Target, a DUF2513 domain-containing protein: MTRDYDTMRTVLAIVAANDGPTSYGDFISVRDEAALKRELARLEADGLIESTIEFQDGSGICLGGEISGLTPEGREFFRLIENDRVWALVSRTLDSAGIDVSYPLLKEVSEEIVKRYVIGFIPDM

Starting design, a 64-residue minibinder: SISRKELLELARVQVAIDYLSRARRYAIRKGDKDFLRRVYESAKALAELHPVADELVRELKADV

Co-folded model of the target and the binder:
Amino acid sequence: MTRDYDTMRTVLAIVAANDGPTSYGDFISVRDEAALKRELARLEADGLIESTIEFQDGSGICLGGEISGLTPEGREFFRLIENDRVWALVSRTLDSAGIDVSYPLLKEVSEEIVKRYVIGFIPDM
Amino acid sequence: SISRKELLELARVQVAIDYLSRARRYAIRKGDKDFLRRVYESAKALAELHPVADELVRELKADV
């Protein structure tokens, strides 16, 4: 099952890369706007971004606002998943399990993979 | 549904599959048939723990 987790990671990456506020327009590269809005709301609810972005009821038009940045929790989580190999393993794990998980469990999965990936590292062959 | 414990075990198995997949590529590139055989045996053992490794076993079976 295709997950919105890639959109979540893309949002975190864009916010992390900015030296200041992120506007809704900074996400123009995110083609699935419904997924983008859902992940923005999820990231804010989980305490990973600080956002004042609002959308008009019905139309879904952005009324303004900005993301001031990643929270300390959001930056810690992004550090776990910013590596593409780690993220591929997280994604495969969630796909194999066939479920969506809460943020605390997603973080636990990511931590386990980072721990195991570092210990078991071999050169790219 | 999957428990927390089962999900973390699945994560560990996925990392092991990735390690063996990289070892497979290396063995093929070097033409090291003995090493490729050992990778195949390791993948079979992993598949006994979790069926998500079955695809890797099938790929390796074609290689050996």
């Amino acid at each position: 099952m295709t997950r919105d987790y890639d959109t979540m990671r893309t949002v975190l990456a864009i916010v992390a890369a900015n030296d200041g506020p992120t506007s809704y327009g900074d996400f123009i590269s995110v083609r699935d706007e419904a997924a983008l809005k859902r992940e923005l709301a999820r990231l804010e609810a989980d305490g990973l971004i600080e956002s004042t972005i609002e959308f008009q009821d019905g139309s879904g038009i952005c009324l303004g606002g900005e993301i001031s940045g990643l929270t300390p929790e959001g930056r810690e989580f992004f550090r776990l998943i910013e590596n593409d190999r780690v993220w591929a393993l997280v994604s495969r794990t969630l796909d194999s399990a066939g479920i969506d998980v809460s943020y605390p469990l997603l973080k636990e999965v990511s931590e386990e993979i980072v721990k195991r990936y570092v210990i078991g590292f071999i050169p790219d062959m | 549904s999957i428990s927390r414990k089962e999900l973390l075990e699945l994560a560990r198995v996925q990392v092991a599959i990735d390690y063996l997949s990289r070892a497979r590529r290396y063995a093929i590139r070097k033409g090291d048939k003995d090493f490729l055989r050992r990778v195949y045996e390791s993948a079979k053992a992993l598949a006994e723990l979790h069926p998500v490794a079955d695809e890797l076993v099938r790929e390796l079976k074609a290689d050996v």

The site was a largely helical face of the target. Leu89, Leu105, Val109 and Ile113 provided a hydrophobic surface, accompanied by the small residues Thr93, Ser96 and Ala97, the basic Arg85, Arg92 and Arg116, and the acidic Glu108 and Glu112. Loops around Ile99 and Phe121 completed it. The binder laid its first helix along this face. All structures here were computed, and every verdict on binding was a prediction from the score of a modeled interface, with nothing measured. Each round changed the template, meaning the best design up to that point.

Round 1 introduced p.Gln14Ile/p.Ala23Arg, a predicted gain that became the template. The binder's Gln14 had hydrogen-bonded to target Arg92 and Ser96 while resting against Arg92 and Thr93. Ile14 gave up those bonds and packed against Leu89 and Arg92, which suggested that nonpolar contact suited this spot. Position 23 made no steady contact before or after, but neither change was tested alone, so the credit could not be assigned.

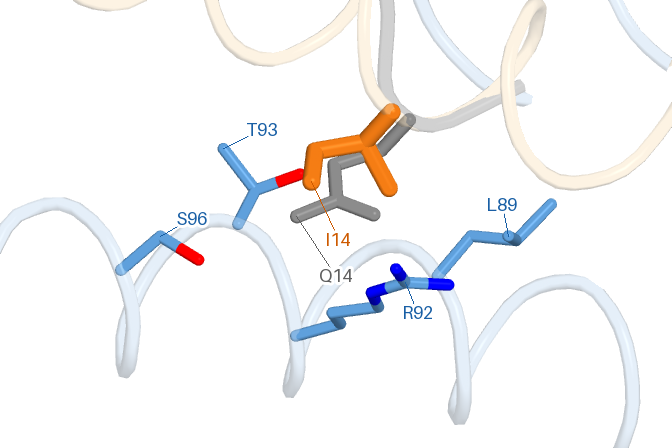
The p.Gln14Ile change, with the old side chain in gray, the new one in orange, and target Leu89, Arg92, Thr93 and Ser96 in blue. Throughout, dashed lines are the polar contacts of just the one model drawn; only those that persist from model to model count as bonds in the text.

In round 2, p.Arg4Tyr/p.Ala11Arg was inferior by the score. Binder Arg4 had lain against target Leu105 and formed a salt bridge with Glu108, while Ala11 had sat on Ile113. Neither replacement held a steady contact, and the binder adopted a different pose. A long, charged side chain probably fitted poorly in the alanine's place, though the lost salt bridge could also have mattered.

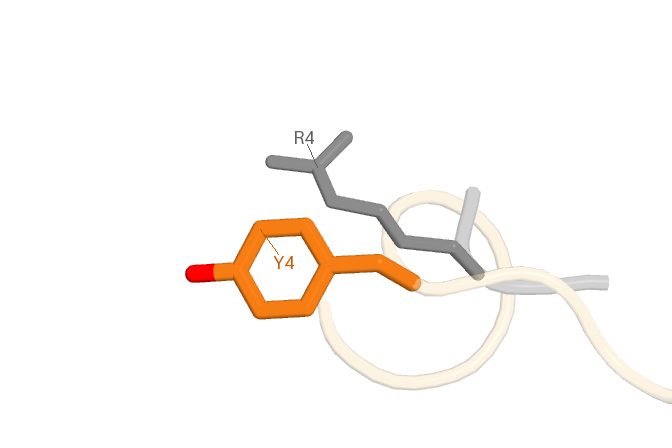
The p.Arg4Tyr change, with the old binder laid onto the new pose and no target residue near enough to draw.

Round 3, p.Arg4His/p.Val15Gln, brought a large predicted loss. In the template, Arg4 had paired with target Glu108, and Val15 had nestled against target Ile113, Arg116 and Phe121. The variant could not be placed on the target with confidence, so there were no new contacts to read. Removing a charge pair while making a packing residue polar was a plausible cause.

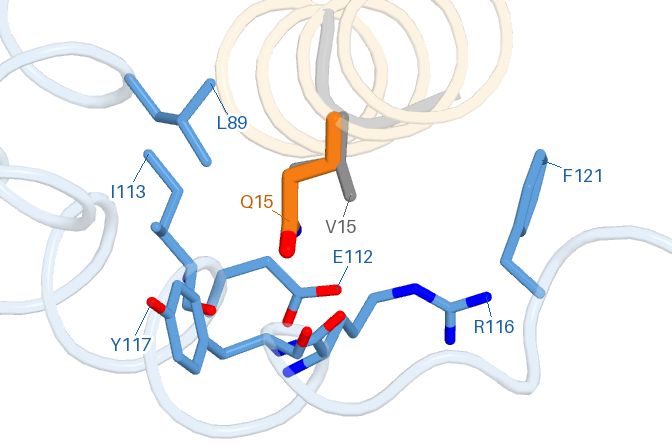
The p.Val15Gln change among target Leu89, Glu112, Ile113, Arg116, Tyr117 and Phe121.

With p.Tyr19Leu/p.Leu49Phe in round 4, the predicted effect was about neutral, and the template stayed. Binder Tyr19 had touched target Phe121, whereas Leu19 touched Gly120. Position 49, on the binder's second helix, had no stable partner in either form, and binder Ile2 picked up target Ala97. The exchange of one loop contact for another seemed to matter little.

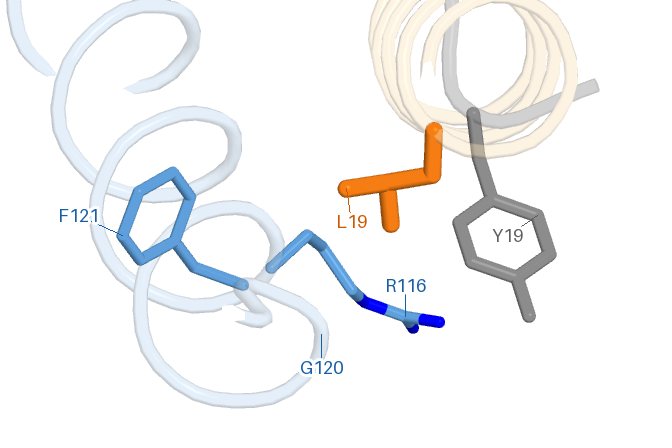
The p.Tyr19Leu change beside target Arg116, Gly120 and Phe121.

Round 5 tested p.Leu10Ser alone, and the predicted effect was negative. The binder's leucine had covered target Thr93, Ser96 and Ala97, and serine replaced that packing with a hydrogen bond to Ser96. New contacts from binder Ile2 to Ala97 and Leu7 to Thr93 did not compensate. A hydroxyl can bond just as readily to water, so the new bond probably could not repay the loss of buried nonpolar surface.

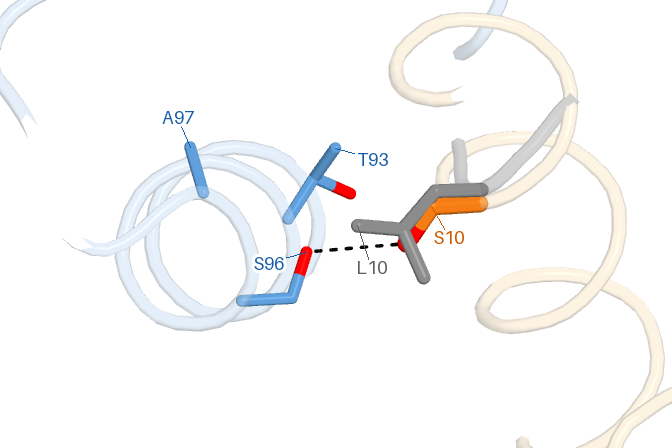
The p.Leu10Ser change facing target Thr93, Ser96 and Ala97.

Round 6 combined p.Leu10Tyr/p.Asp18Tyr for a predicted loss. Of the leucine's target partners, Tyr10 kept only Ser96. Binder Tyr18 still touched target Leu89 and reached Tyr117, but lacked the aspartate's salt bridge to Arg85. Elsewhere, binder Tyr19 packed against Tyr117 and hydrogen-bonded to its backbone, and Ile2 met target Ala97. These additions apparently failed to offset poorer fit at position 10, the missing charge pair, or both.

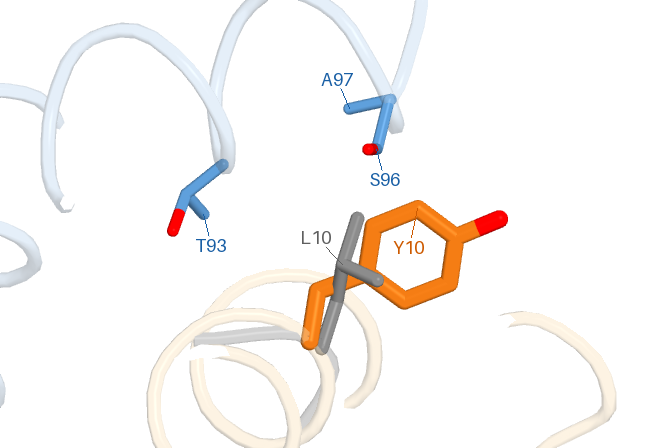
The p.Leu10Tyr change facing target Thr93, Ser96 and Ala97.

The round 7 variant, p.Leu10Phe/p.Leu46Ile, was inferior by the score. Binder Phe10 touched target Thr93, Ser96 and Ala97 just as leucine had, and position 46 had no steady target contact either way, so the contacts did not explain the result. A rigid ring might have fitted less well, or the β-branched isoleucine might have disturbed the binder's second helix.

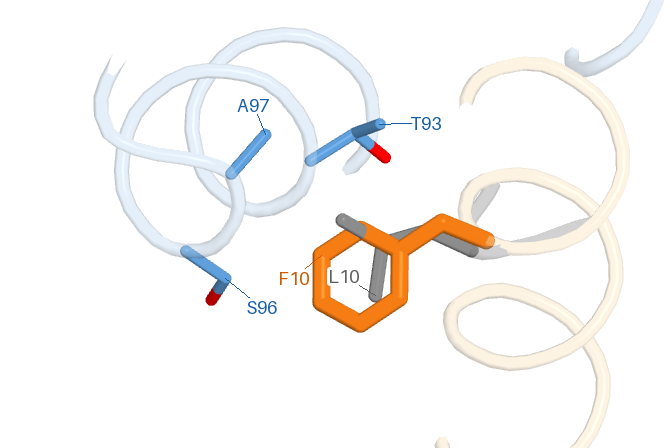
The p.Leu10Phe change facing target Thr93, Ser96 and Ala97.

For p.Ile17Trp/p.Leu46Tyr in round 8, the predicted effect was negative. Binder Ile17 had only grazed target Arg92, and neither new aromatic residue found a lasting partner on the target, although binder Ile2 gained Ala97. So small a difference at the interface left the cause unclear.

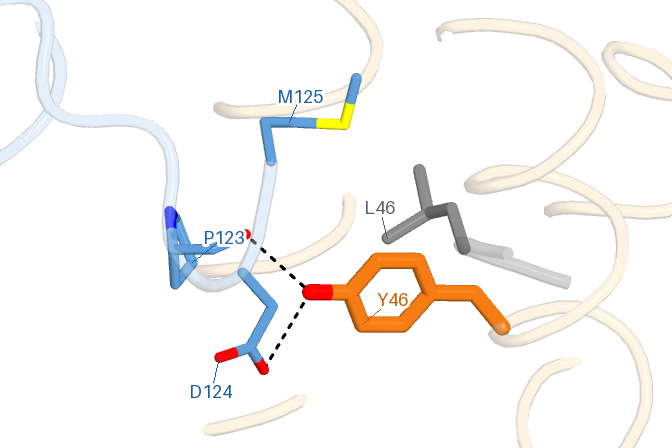
The p.Leu46Tyr change with target Pro123, Asp124 and Met125.

Round 9 made p.Leu10Ala/p.Ile14Lys, and the predicted loss was large. No reliable binding arrangement emerged. The template had set Leu10 against target Thr93, Ser96 and Ala97, and Ile14, one helical turn along, against Leu89 and Arg92. Trimming one side chain and charging the other likely dismantled a continuous hydrophobic patch, and the lysine may also have been repelled by Arg92.

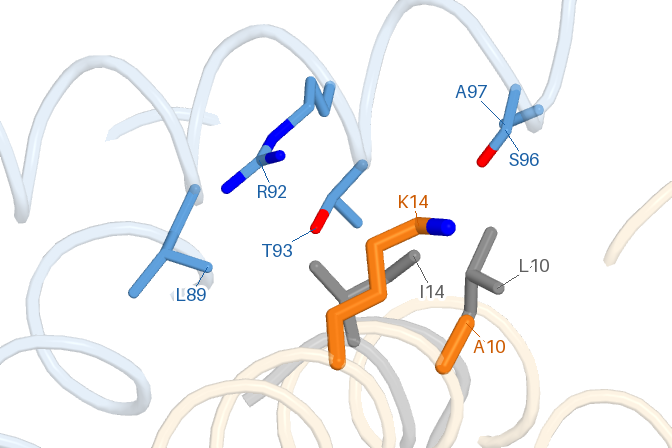
The p.Leu10Ala/p.Ile14Lys changes with target Leu89, Arg92, Thr93, Ser96 and Ala97.

In round 10, p.Ala45Lys was superior by the score and was carried forward. Neither alanine nor lysine at this position on the binder's second helix touched the target consistently. The predicted gain therefore belonged to this change, but no direct contact accounted for it. An effect on the binder's own structure or on longer-range electrostatics was possible.

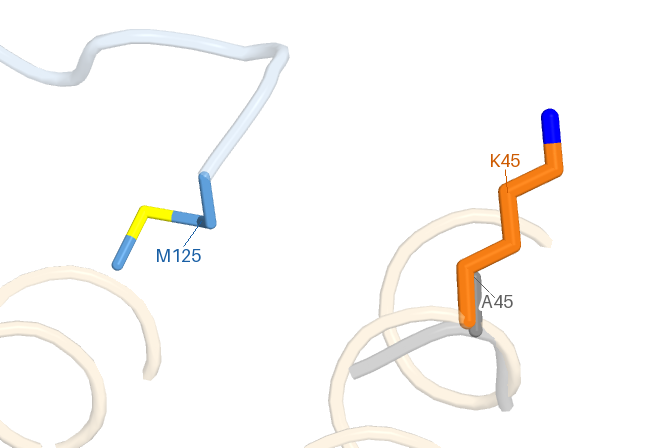
The p.Ala45Lys change with target Met125.

Round 11, p.Ala11Met/p.Leu49Trp, gave a predicted loss against the new template. Where binder Ala11 had touched only target Ile113, methionine also reached Val109, Glu112 and Arg116. Binder Leu7 gained target Val101, but Leu8, Leu10 and Arg12 lost their packing against target Val109, Thr93 and Glu112, respectively. Trp49 also lacked the contact that Leu49 by then made with target Met125. The methionine may have acted as a wedge that displaced its neighbors, although its share could not be separated from the tryptophan's.

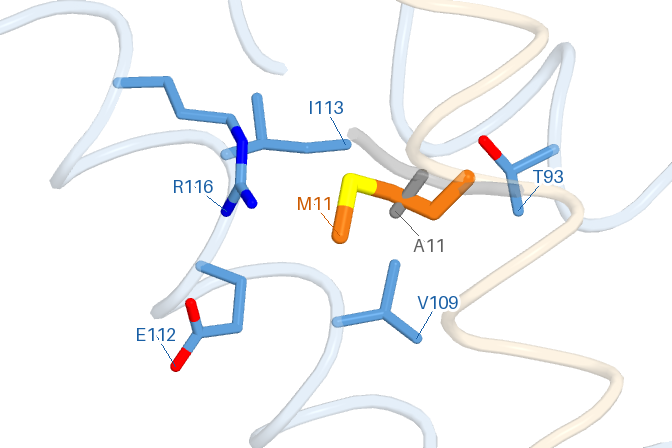
The p.Ala11Met change among target Thr93, Val109, Glu112, Ile113 and Arg116.

Round 12 introduced p.Glu9Leu/p.Ile17Asp, whose predicted effect was positive, and both changes entered the template. In place of the isoleucine's glancing touch, binder Asp17 formed a salt bridge with target Arg92. Position 9 had no steady target contact in either form. Pairing a carboxylate with the arginine's guanidinium was the most evident explanation, but no variant isolated it.

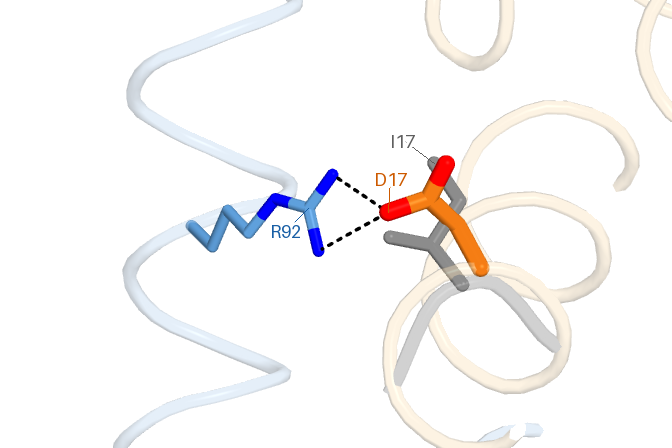
The p.Ile17Asp change beside target Arg92.

In round 13, p.Ile2Met/p.Tyr19His was roughly level by the score and was not kept. Binder Met2 retained target Ala97 but lost Ile99. Tyr19 in this template had spanned target Phe121, Ile122 and Pro123, whereas histidine touched only Ile122. Binder Asp18 recovered a salt bridge to target Arg85 that the template no longer showed, which may have balanced the thinner loop contacts.

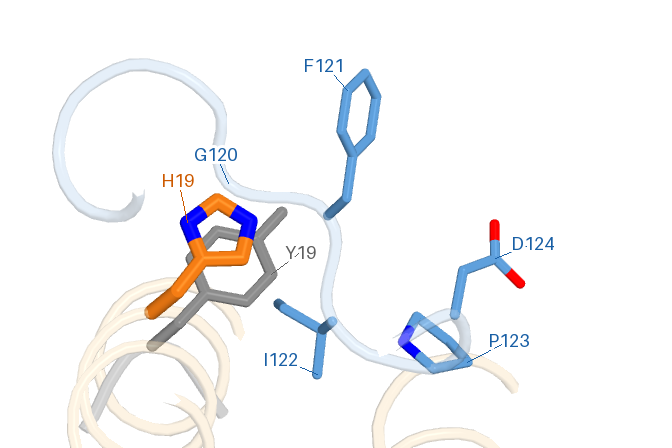
The p.Tyr19His change along the target loop from Gly120 to Asp124.

With p.Arg12Glu/p.Val52Leu, round 14 produced a predicted loss. Binder Arg12 had packed against target Glu112 and Arg116, forming a salt bridge with the former despite the like charge of the latter. Glutamate reversed the arrangement, pairing with Arg116 while sitting near Glu112 and no longer packing against it. Binder position 52 only brushed target Arg92 and Ser96 in both forms, and Tyr19 lost target Phe121. Since one repulsion simply replaced another, the lost packing may have tipped the balance.

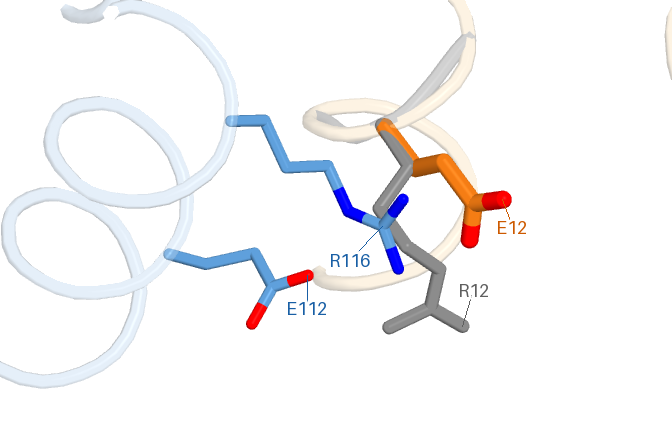
The p.Arg12Glu change beside target Glu112 and Arg116.

Round 15 took p.Tyr19His by itself, with an essentially neutral predicted effect that left the template in place. The binder's histidine touched target Gly120 instead of Phe121, Ile122 and Pro123. This suggested that the tyrosine's broader contact with the loop added little.

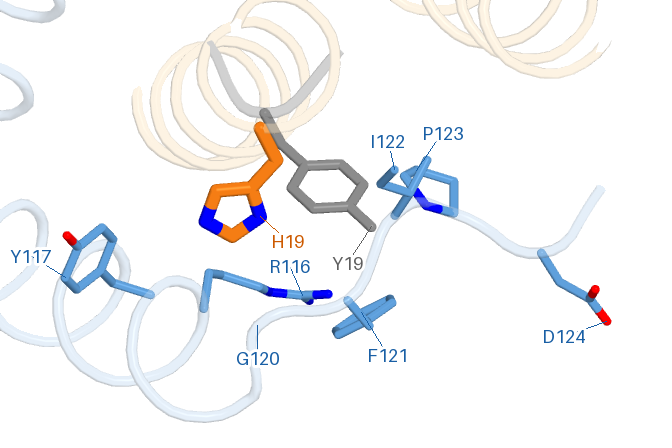
The p.Tyr19His change with target Arg116, Tyr117 and Gly120 through Asp124.

In round 16, p.Tyr19Arg/p.Tyr26Trp was about equal by the score and was not adopted. Binder Arg19 gave up the tyrosine's loop packing and merely skimmed target Arg116, Ile119, Gly120 and Phe121. Neither residue at binder position 26 engaged the target steadily. Position 19 again appeared tolerant of quite different chemistry.

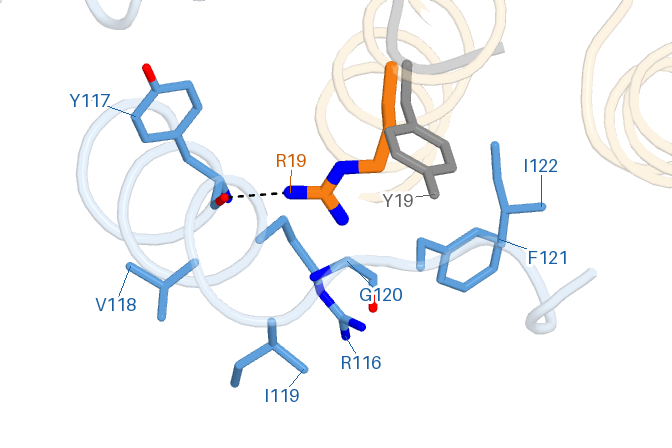
The p.Tyr19Arg change with target Arg116 through Ile122.

The best design overall was the template from round 12, carrying p.Glu9Leu/p.Gln14Ile/p.Ile17Asp/p.Ala23Arg/p.Ala45Lys. It was far superior to the start by the score, and its interface was predicted with confidence.

Final design: SISRKELLLLARVIVADDYLSRRRRYAIRKGDKDFLRRVYESAKKLAELHPVADELVRELKADV

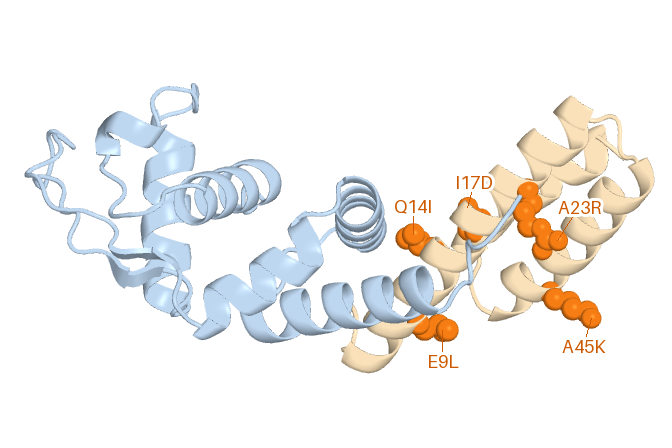
The whole final complex, with the target in pale blue, the binder in pale orange, and side chains that differ from the start as orange spheres.

For this target, the predictions favored a binder helix with a closely fitted aliphatic face: Leu10 over target Thr93, Ser96 and Ala97, a small Ala11 against Ile113, Ile14 against Arg92 and Thr93 in the final model, and Val15 against Ile113 and Arg116. Of these, only Leu10 was supported by a change made alone. Binder Leu7 and Leu8 extended that face over target Val109 but were never varied. Around it, the favored design matched the target's charges, with binder Arg4 on Glu108, Arg12 on Glu112 and Asp17 on Arg92. Binder position 19 accepted several kinds of side chain, and Lys45 was preferred without any steady contact. The predictions went against designs with polar, small or aromatic residues at binder position 10, bulk at 11, lysine at 14, glutamine at 15, or replacement of the arginines at 4 and 12, even in cases where the change added new contacts.